# Reshaping a nanobody against a DUF3291 protein

The target was a DUF3291 domain-containing protein from Candidatus Marsarchaeota group 2: MVEKVVEVNGAARDEYFCVATFLPLRRWFDVIPFLLLTRRIERQLKRADGLLRYGLRTDFAKKSFWTISVWLNEGYMRGFVMGEPHSEAVRRFRSWSAPGAAFVEYRSKTGKMDWREAEALLKTPTFRYPRS

The starting binder was this nanobody: QVQLQESGGGLVQPGGSLRLSCAASGFTFSDYFLSWVRQAPGEGREWVSYINPDNGKLYYARSVKGRFTIARDNVKNTLYLLMDSLKSDDTAVYYCARAKIYGYLGGLEIHWGQGTQVTVSS

A model of the two together, with the target as the first chain:
């Protein structure tokens, strides 16, 4: 299990908008293109308005990836996902996913990166990929 | 079949005001995230404002907060952007957009309008 957290902006607030994701990959040969696309998105994230921090947690043995992103508010996250390369990336991530991908949006008073909290919240996700 | 048509752009002096409209058809207007996004010449797209369909909360980019107001009329299927205290930095093509957004990496479906030009010049 490998974890990475990147601080982007230090602004303090009384409430934060957070998004956590769990993405298991179907095939081993998709891991490299997944990681390459993830690096492109990281460059977009570092330029994103309203992003405070983000994290990536990886279990390579299971081809499984978790993310947390912490935003000043929901609008900044929605604006980010509508930009490139993120909008293109969403189609690719869906095609690589094994069953069980989950996505949760939540509010936090602390805005801290808490992987155990994120795992618990992902059990009642806001969204799962539809079955094809 | 989904159609979004912006109008209300034009030339205005700094400090002036404009109201943009986005007429929508071909979908259930109240079910989607609705937003304004702008693109200045030679630059990438910058989101401006959005309204959450579920709770009605309004959000603004830092650069326009306090000066711009987003509103919608579900009877007329129209999204508005009321722009006050305009600055030269606000010069851009303004697009309305309809989106379904399923979290950070989940899913994204975007339909864009054609855009309307706003020029703020002395």
């Amino acid at each position: 299990m490998v974890e990475k957290v990147v601080e982007v902006n230090g602004a303090a607030r009384d409430e934060y908008f957070c998004v956590a994701t769990f993405l298991p990959l179907r095939r081993w040969f998709d891991v490299i293109p997944f990681l390459l696309l993830t690096r492109r998105i990281e460059r977009q994230l570092k330029r994103a308005d309203g992003l405070l921090r983000y994290g990536l947690r990886t279990d390579f043995a299971k081809k499984s990836f978790w993310t947390i992103s912490v935003w000043l508010n929901e609008g900044y996250m929605r604006g980010f996902v509508m930009g490139e390369p993120h909008s293109e990336a969403v189609r690719r991530f869906r095609s690589w996913s094994a069953p069980g991908a989950a996505f949760v949006e939540y509010r936090s008073k602390t805005g801290k990166m808490d992987w155990r909290e994120a795992e618990a919240l992902l059990k009642t996700p806001t969204f799962r990929y539809p079955r094809s | 079949q989904v159609q979004l048509q912006e109008s209300g752009g034009g030339l205005v002096q700094p400090g002036g005001s404009l109201r943009l409209s986005c007429a929508a058809s071909g979908f259930t207007f109240s079910d989607y995230f609705l937003s304004w996004v702008r693109q200045a010449p030679g630059e990438g797209r910058e989101w401006v404002s959005y309204i959450n369909p579920d709770n009605g909360k309004l959000y603004y980019a830092r650069s326009v907060k306090g000066r711009f107001t987003i509103a919608r009329d579900n009877v007329k299927n129209t999204l508005y952007l009321l722009m006050d205290s305009l600055k030269s930095d606000d010069t851009a093509v303004y697009y309305c957009a309809r989106a379904k957004i399923y979290g950070y990496l989940g899913g994204l479906e975007i339909h864009w309008g054609q855009g309307t030009q706003v020029t703020v010049s002395s």

The site centered on a mostly helical stretch of the target, from Glu74 to Phe93, that included Arg78 and Met82. Beside it, the target's strand residues Val19, Thr21 and Phe103 formed a largely nonpolar patch. The nanobody met this patch with its CDR3 loop, while its other loops and framework lay against the helical stretch.

A script chose the changes, applying each set to the best design so far, the incumbent. Residues are numbered sequentially along each chain, not by an antibody scheme. All structures and effects on binding were computed, and none was tested experimentally.

## L105S

Leu105 in CDR3 rested against the target's Thr21, Phe93 and Phe103, with a backbone hydrogen bond to Tyr129. With serine in its place, predicted affinity rose, and this design became the incumbent.

Ser105 kept contact with target Phe103 and hydrogen-bonded to Tyr129. The nanobody shifted, losing the bond from its Tyr50 to target Glu74 but forming backbone bonds from framework Arg45 to target Glu84. The smaller side chain may have allowed this new seating.

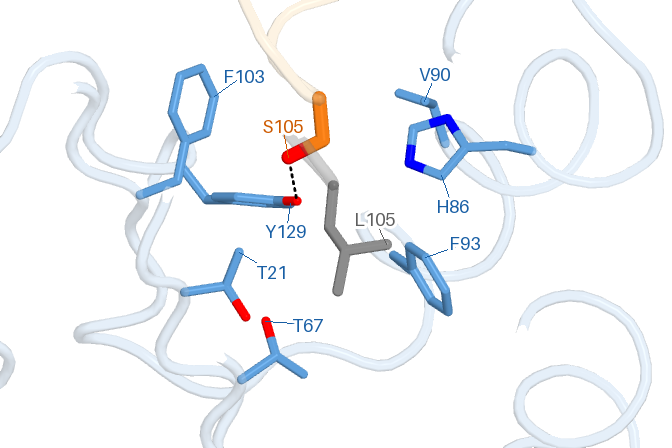
L105S near target Thr21, Phe103 and Tyr129, with the old side chain gray, the new one orange and target residues blue. In every panel, a dashed line is a polar contact in that particular model; the text counts only contacts that most of the models share.

## A99F, S105F and G107W

In CDR3, Ala99 grazed target Met82, Gly107 grazed Val90, and Ser105 met Phe103 and Tyr129. Making all three aromatic ranked far worse. No reliable pose emerged, perhaps because the loop had become too bulky, though no single change could be blamed.

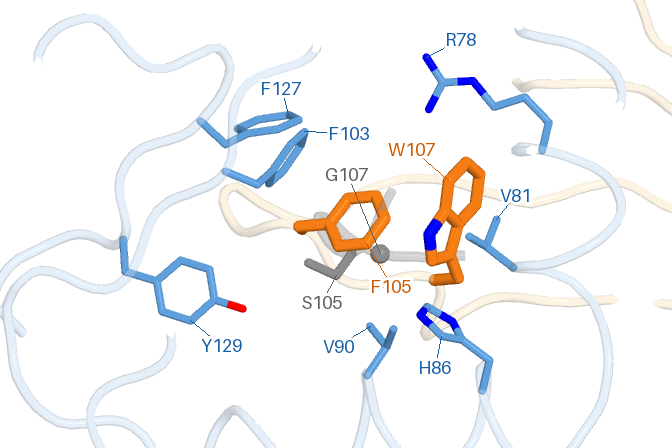
S105F and G107W with target Val90, Phe103 and Tyr129.

## A99V, Y102D and S105M

This design replaced the same Ala99 and Ser105, along with the binder's Tyr102, which brushed target Phe103. Predicted affinity fell sharply. The nanobody could not be placed with confidence, so no contacts explained the loss, although a charge near nonpolar surface may have contributed.

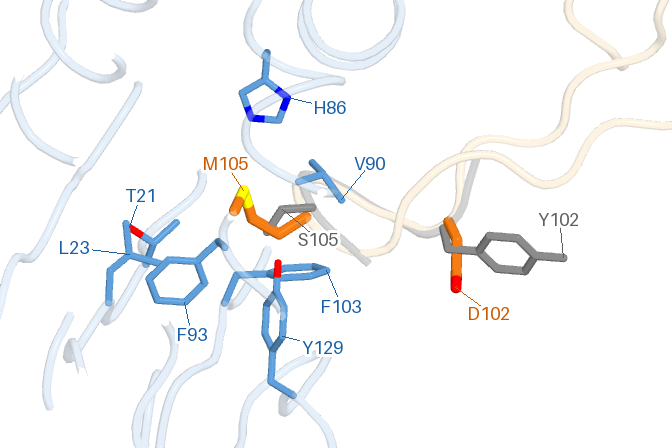
S105M and Y102D with target Thr21, Phe103 and Tyr129.

## Y104I

The binder's Tyr104 sat among target Val19, Thr21, Met77, Phe80, His86 and Phe103. Isoleucine there ranked worse. It still reached target Val19, Met77 and Phe80 and added Trp71, but the link from framework Arg45 to target Glu84 disappeared. A short, branched side chain probably filled this pocket less well than the tyrosine did.

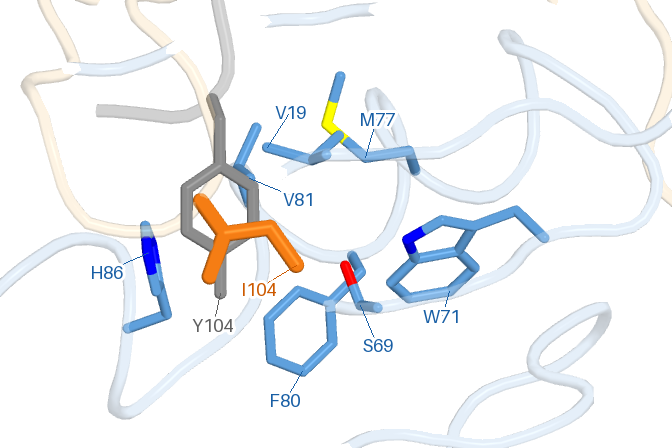
Y104I among target Val19, Trp71, Met77 and Phe80.

## Y59H, G103F and S105F

Tyr59 in CDR2 lay against target Gly75. In CDR3, Gly103 skimmed target Arg78, Val81, Phe103 and Glu105, and Ser105 bonded to Tyr129. When all three were replaced, the modelled interface deteriorated severely, leaving no dependable pose. Crowding by the new phenylalanines and the loss of Tyr59 were both plausible causes.

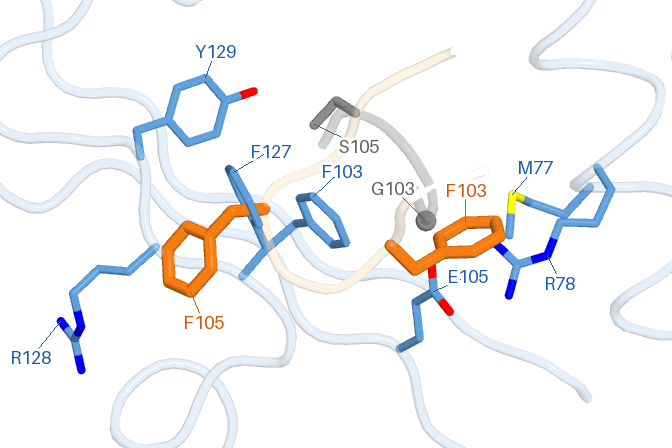
S105F and G103F laid onto the earlier design's pose, near target Arg78, Phe103 and Tyr129.

## I101E, Y104R and G106R

These changes put charges into CDR3, where Ile101 touched target Arg78 and Met82, Tyr104 filled its pocket, and the Gly106 backbone bonded to target Arg94. Together they were predicted to diminish binding.

In the shifted pose, Glu101 and Arg104 had no lasting contacts, and Arg106 only grazed target Arg94. Charged groups are costly to bury, which probably made them a poor match for this surface.

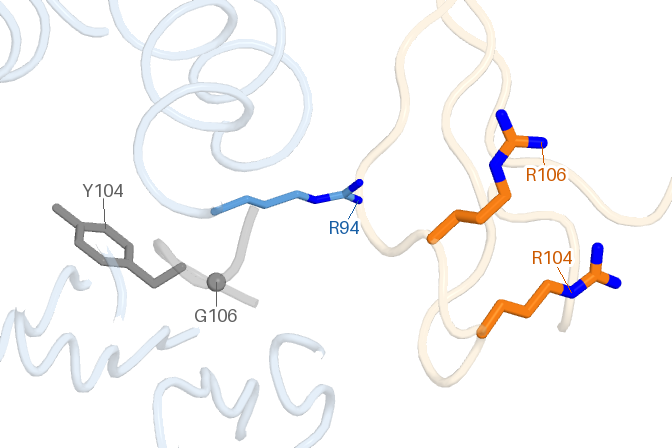
Y104R and G106R with target Arg94, the old binder laid onto the new pose.

## Y59S

Here only the binder's Tyr59, which covered target Gly75, was changed. The serine design ranked far worse and gave no trustworthy pose. Glycine leaves a helix backbone exposed for a flat ring to lie on, and serine was probably too small for that role.

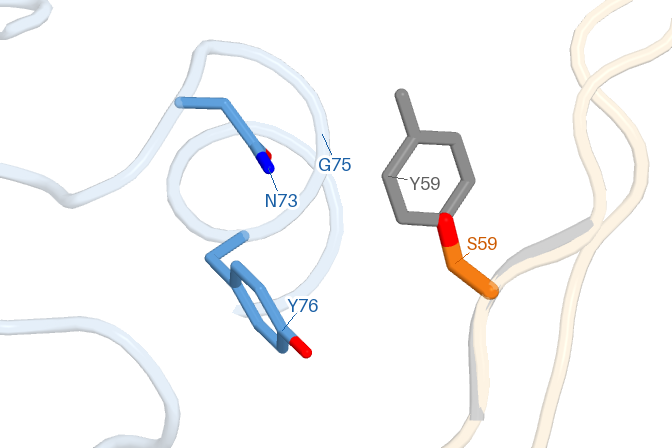
Y59S laid onto the earlier design's pose, beside target Asn73, Gly75 and Tyr76.

## Y102H

Histidine replaced the binder's Tyr102, which had only a glancing contact with target Phe103. Predicted affinity fell. His102 lightly touched target Phe103, Thr126, Phe127 and Tyr129, but the pose moved and framework Arg45 parted from target Glu84. That distant loss may have mattered more than the local exchange.

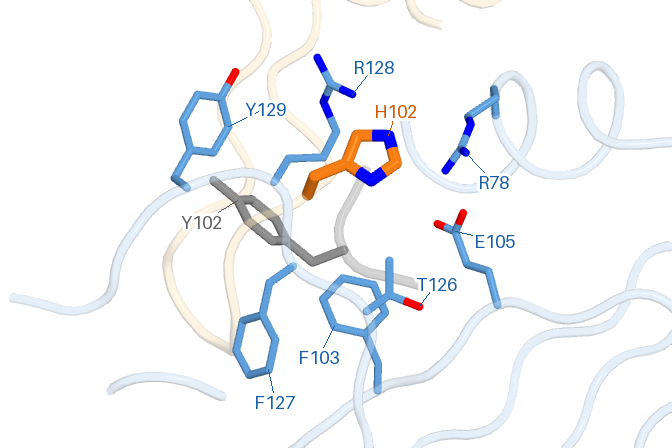
Y102H near target Phe103, Phe127 and Tyr129, the old binder laid onto the new pose.

## Y59R

The binder's Tyr59, lying over target Gly75, was next exchanged for arginine. The change was predicted to diminish binding greatly, and no convincing pose was found. A long side chain had failed just as a short one had, suggesting that the tyrosine ring itself mattered.

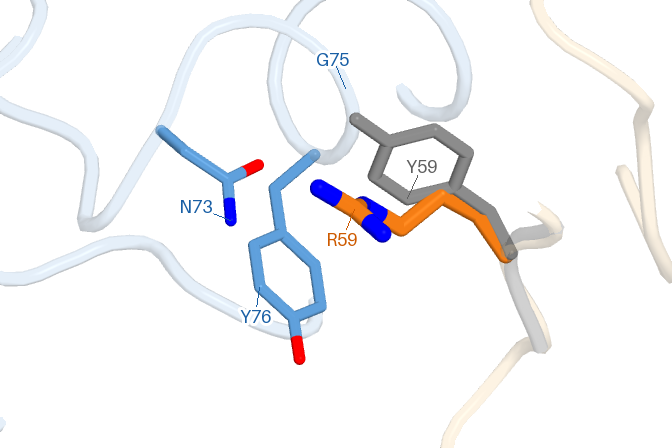
Y59R beside target Asn73, Gly75 and Tyr76.

## A99S, G106E and L108M

In CDR3, Ala99 brushed target Met82, Gly106 bonded to Arg94, and Leu108 leaned on Met82 and Ser87. The design replacing them ranked worse.

The pose shifted, and none of the new residues made more than a faint contact. Framework Arg45 lost target Glu84, while framework Glu46 approached the like-charged target Asp49. Looser packing and repulsion could both have contributed.

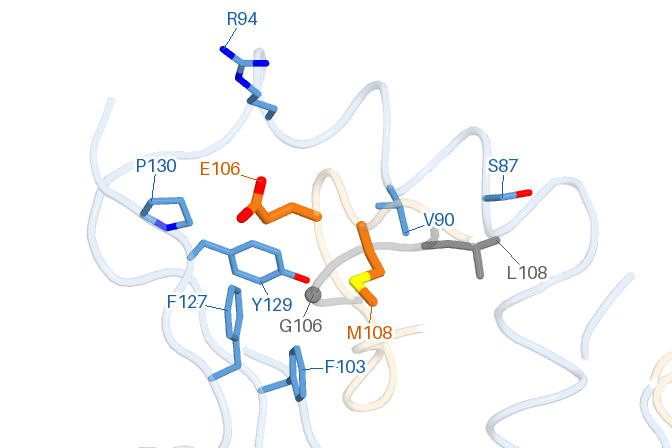
L108M and G106E with target Ser87, Val90, Arg94 and Phe127.

## F33Y

Phe33 in CDR1 had no steady hold on the target in the incumbent, and this change added a hydroxyl to its ring. The modelled interface improved, so F33Y joined L105S in a new incumbent.

Tyr33 lay against target Arg78 and hydrogen-bonded to it, a plausible source of the gain. Framework Arg45 also formed a salt bridge with target Glu84, although the binder's Tyr104 gave up some pocket contacts.

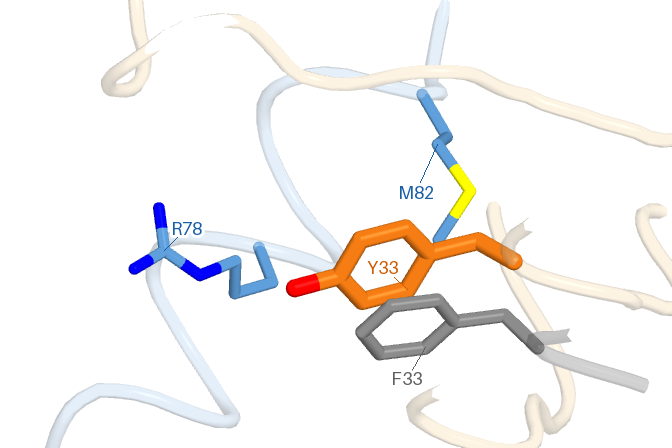
F33Y beside target Arg78 and Met82.

## Y104F

This change removed the hydroxyl from the binder's Tyr104, which now touched target Val19 and Met77. Predicted affinity fell.

Phe104 actually reached more of the pocket, including target Thr21, Phe80 and His86, but the binder's Tyr33 lost target Arg78 and its Ser35 lost Met82. A closer fit in the pocket may have come at the expense of the helix. The contacts did not reveal what the hydroxyl itself did.

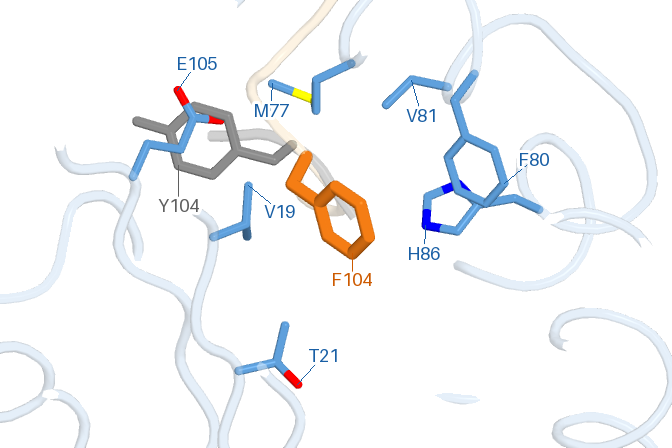
Y104F among target Val19, Met77, Phe80 and His86.

## Y50R

Tyr50 in CDR2 spanned target Gly75, Arg78, Gly79 and Met82 and hydrogen-bonded to the Gly75 backbone. With arginine there, the design ranked far worse and had no reliable pose. The change probably removed a flat cover from the helix's glycines while bringing positive charge close to target Arg78.

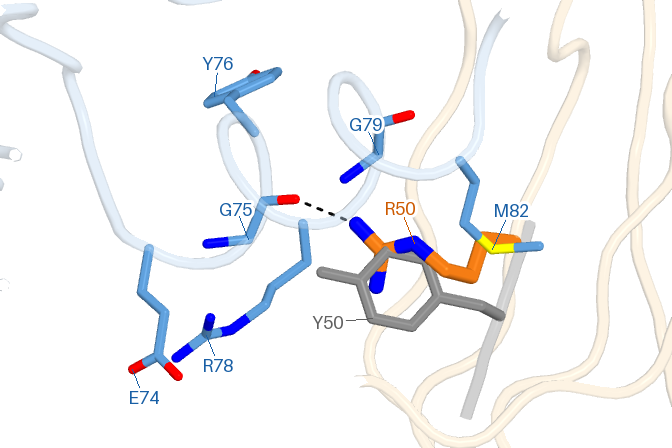
Y50R with target Gly75, Arg78, Gly79 and Met82.

## D54K, Y102R and S105G

Asp54 in CDR2 had no stable target contact. In CDR3, Tyr102 now rested on target Phe127, and Ser105 skimmed Thr21, His86, Val90 and Phe103. With all three changed, the modelled interface deteriorated.

Lys54 found no steady partner, and Arg102 and Gly105 made only light contacts. Lost aromatic packing on target Phe127 was one possible cause, but it was not isolated.

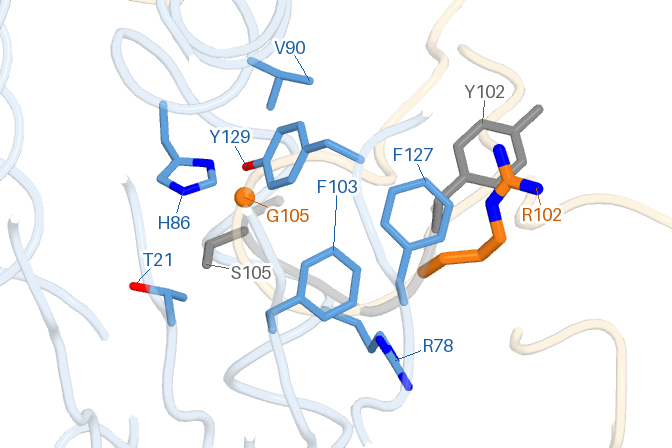
S105G and Y102R with target Phe103, Phe127 and Tyr129.

## D54K, A99F and G106A

The binder's Asp54 still lacked a partner, its Ala99 touched target Met82, and its Gly106 grazed target Val90, Phe103, Phe127 and Tyr129. This combination was predicted to boost binding and became the incumbent.

Ala106 settled against target Phe103 and Phe127, Phe99 lay on Met82, and Lys54 remained unengaged. The binder's Tyr33 and Trp47 also reached target Met82, though Ile110 left it and Tyr33 lost its hydrogen bond to Arg78. Added nonpolar packing probably helped, but the credit could not be assigned to one change.

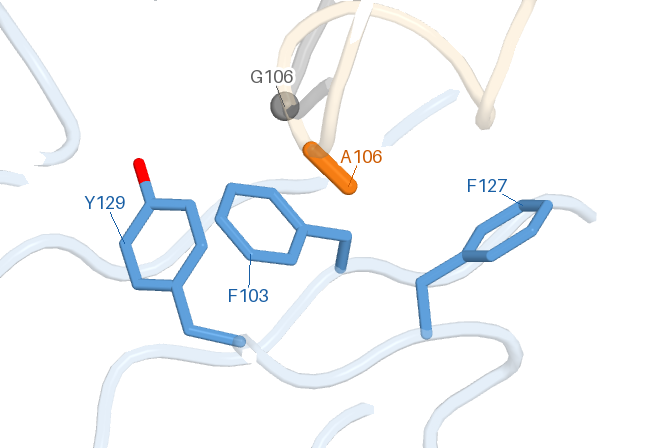
G106A beside target Phe103, Phe127 and Tyr129.

## F33Y, D54K, A99F, L105S and G106A together

The best design carried these five changes, ranked far better than the starting nanobody and had a confidently predicted interface.

Its sequence was: QVQLQESGGGLVQPGGSLRLSCAASGFTFSDYYLSWVRQAPGEGREWVSYINPKNGKLYYARSVKGRFTIARDNVKNTLYLLMDSLKSDDTAVYYCARFKIYGYSAGLEIHWGQGTQVTVSS

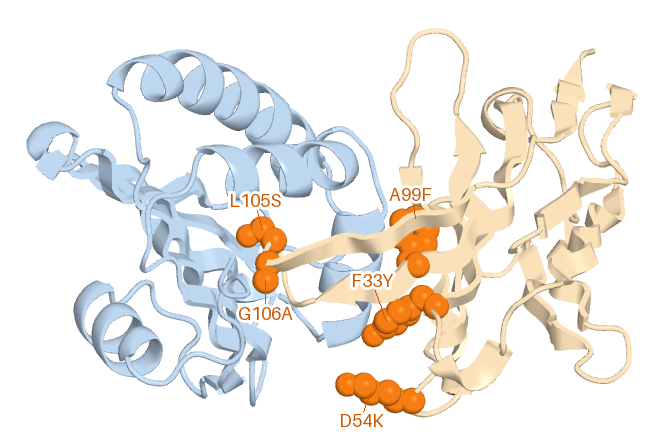
The whole final complex, with the target pale blue, the binder pale orange and side chains that differ from the start as orange spheres.

## What this target wants from a binder

The predictions favored aromatic cover for the target's helix. The binder's Tyr50 and Tyr59 lay over its exposed glycine surface, Tyr33 and Ile101 met target Arg78 and Met82, and Trp47 and Phe99 helped surround Met82. Framework Arg45 held target Glu84 in the best design, and several poorer designs lost that link.

In CDR3, the models preferred tyrosine at 104 for the nonpolar pocket, even over phenylalanine, and tyrosine at 102 beside target Phe127. Small residues suited 105 and 106, with leucine retained at 108, although the evidence for 99, 101, 106 and 108 came only from combined changes.

The predictions argued against replacing the binder's Tyr50 or Tyr59 and against adding charge to the contact face of CDR3. Every combination that put a bulky residue back at binder position 105 also ranked far worse.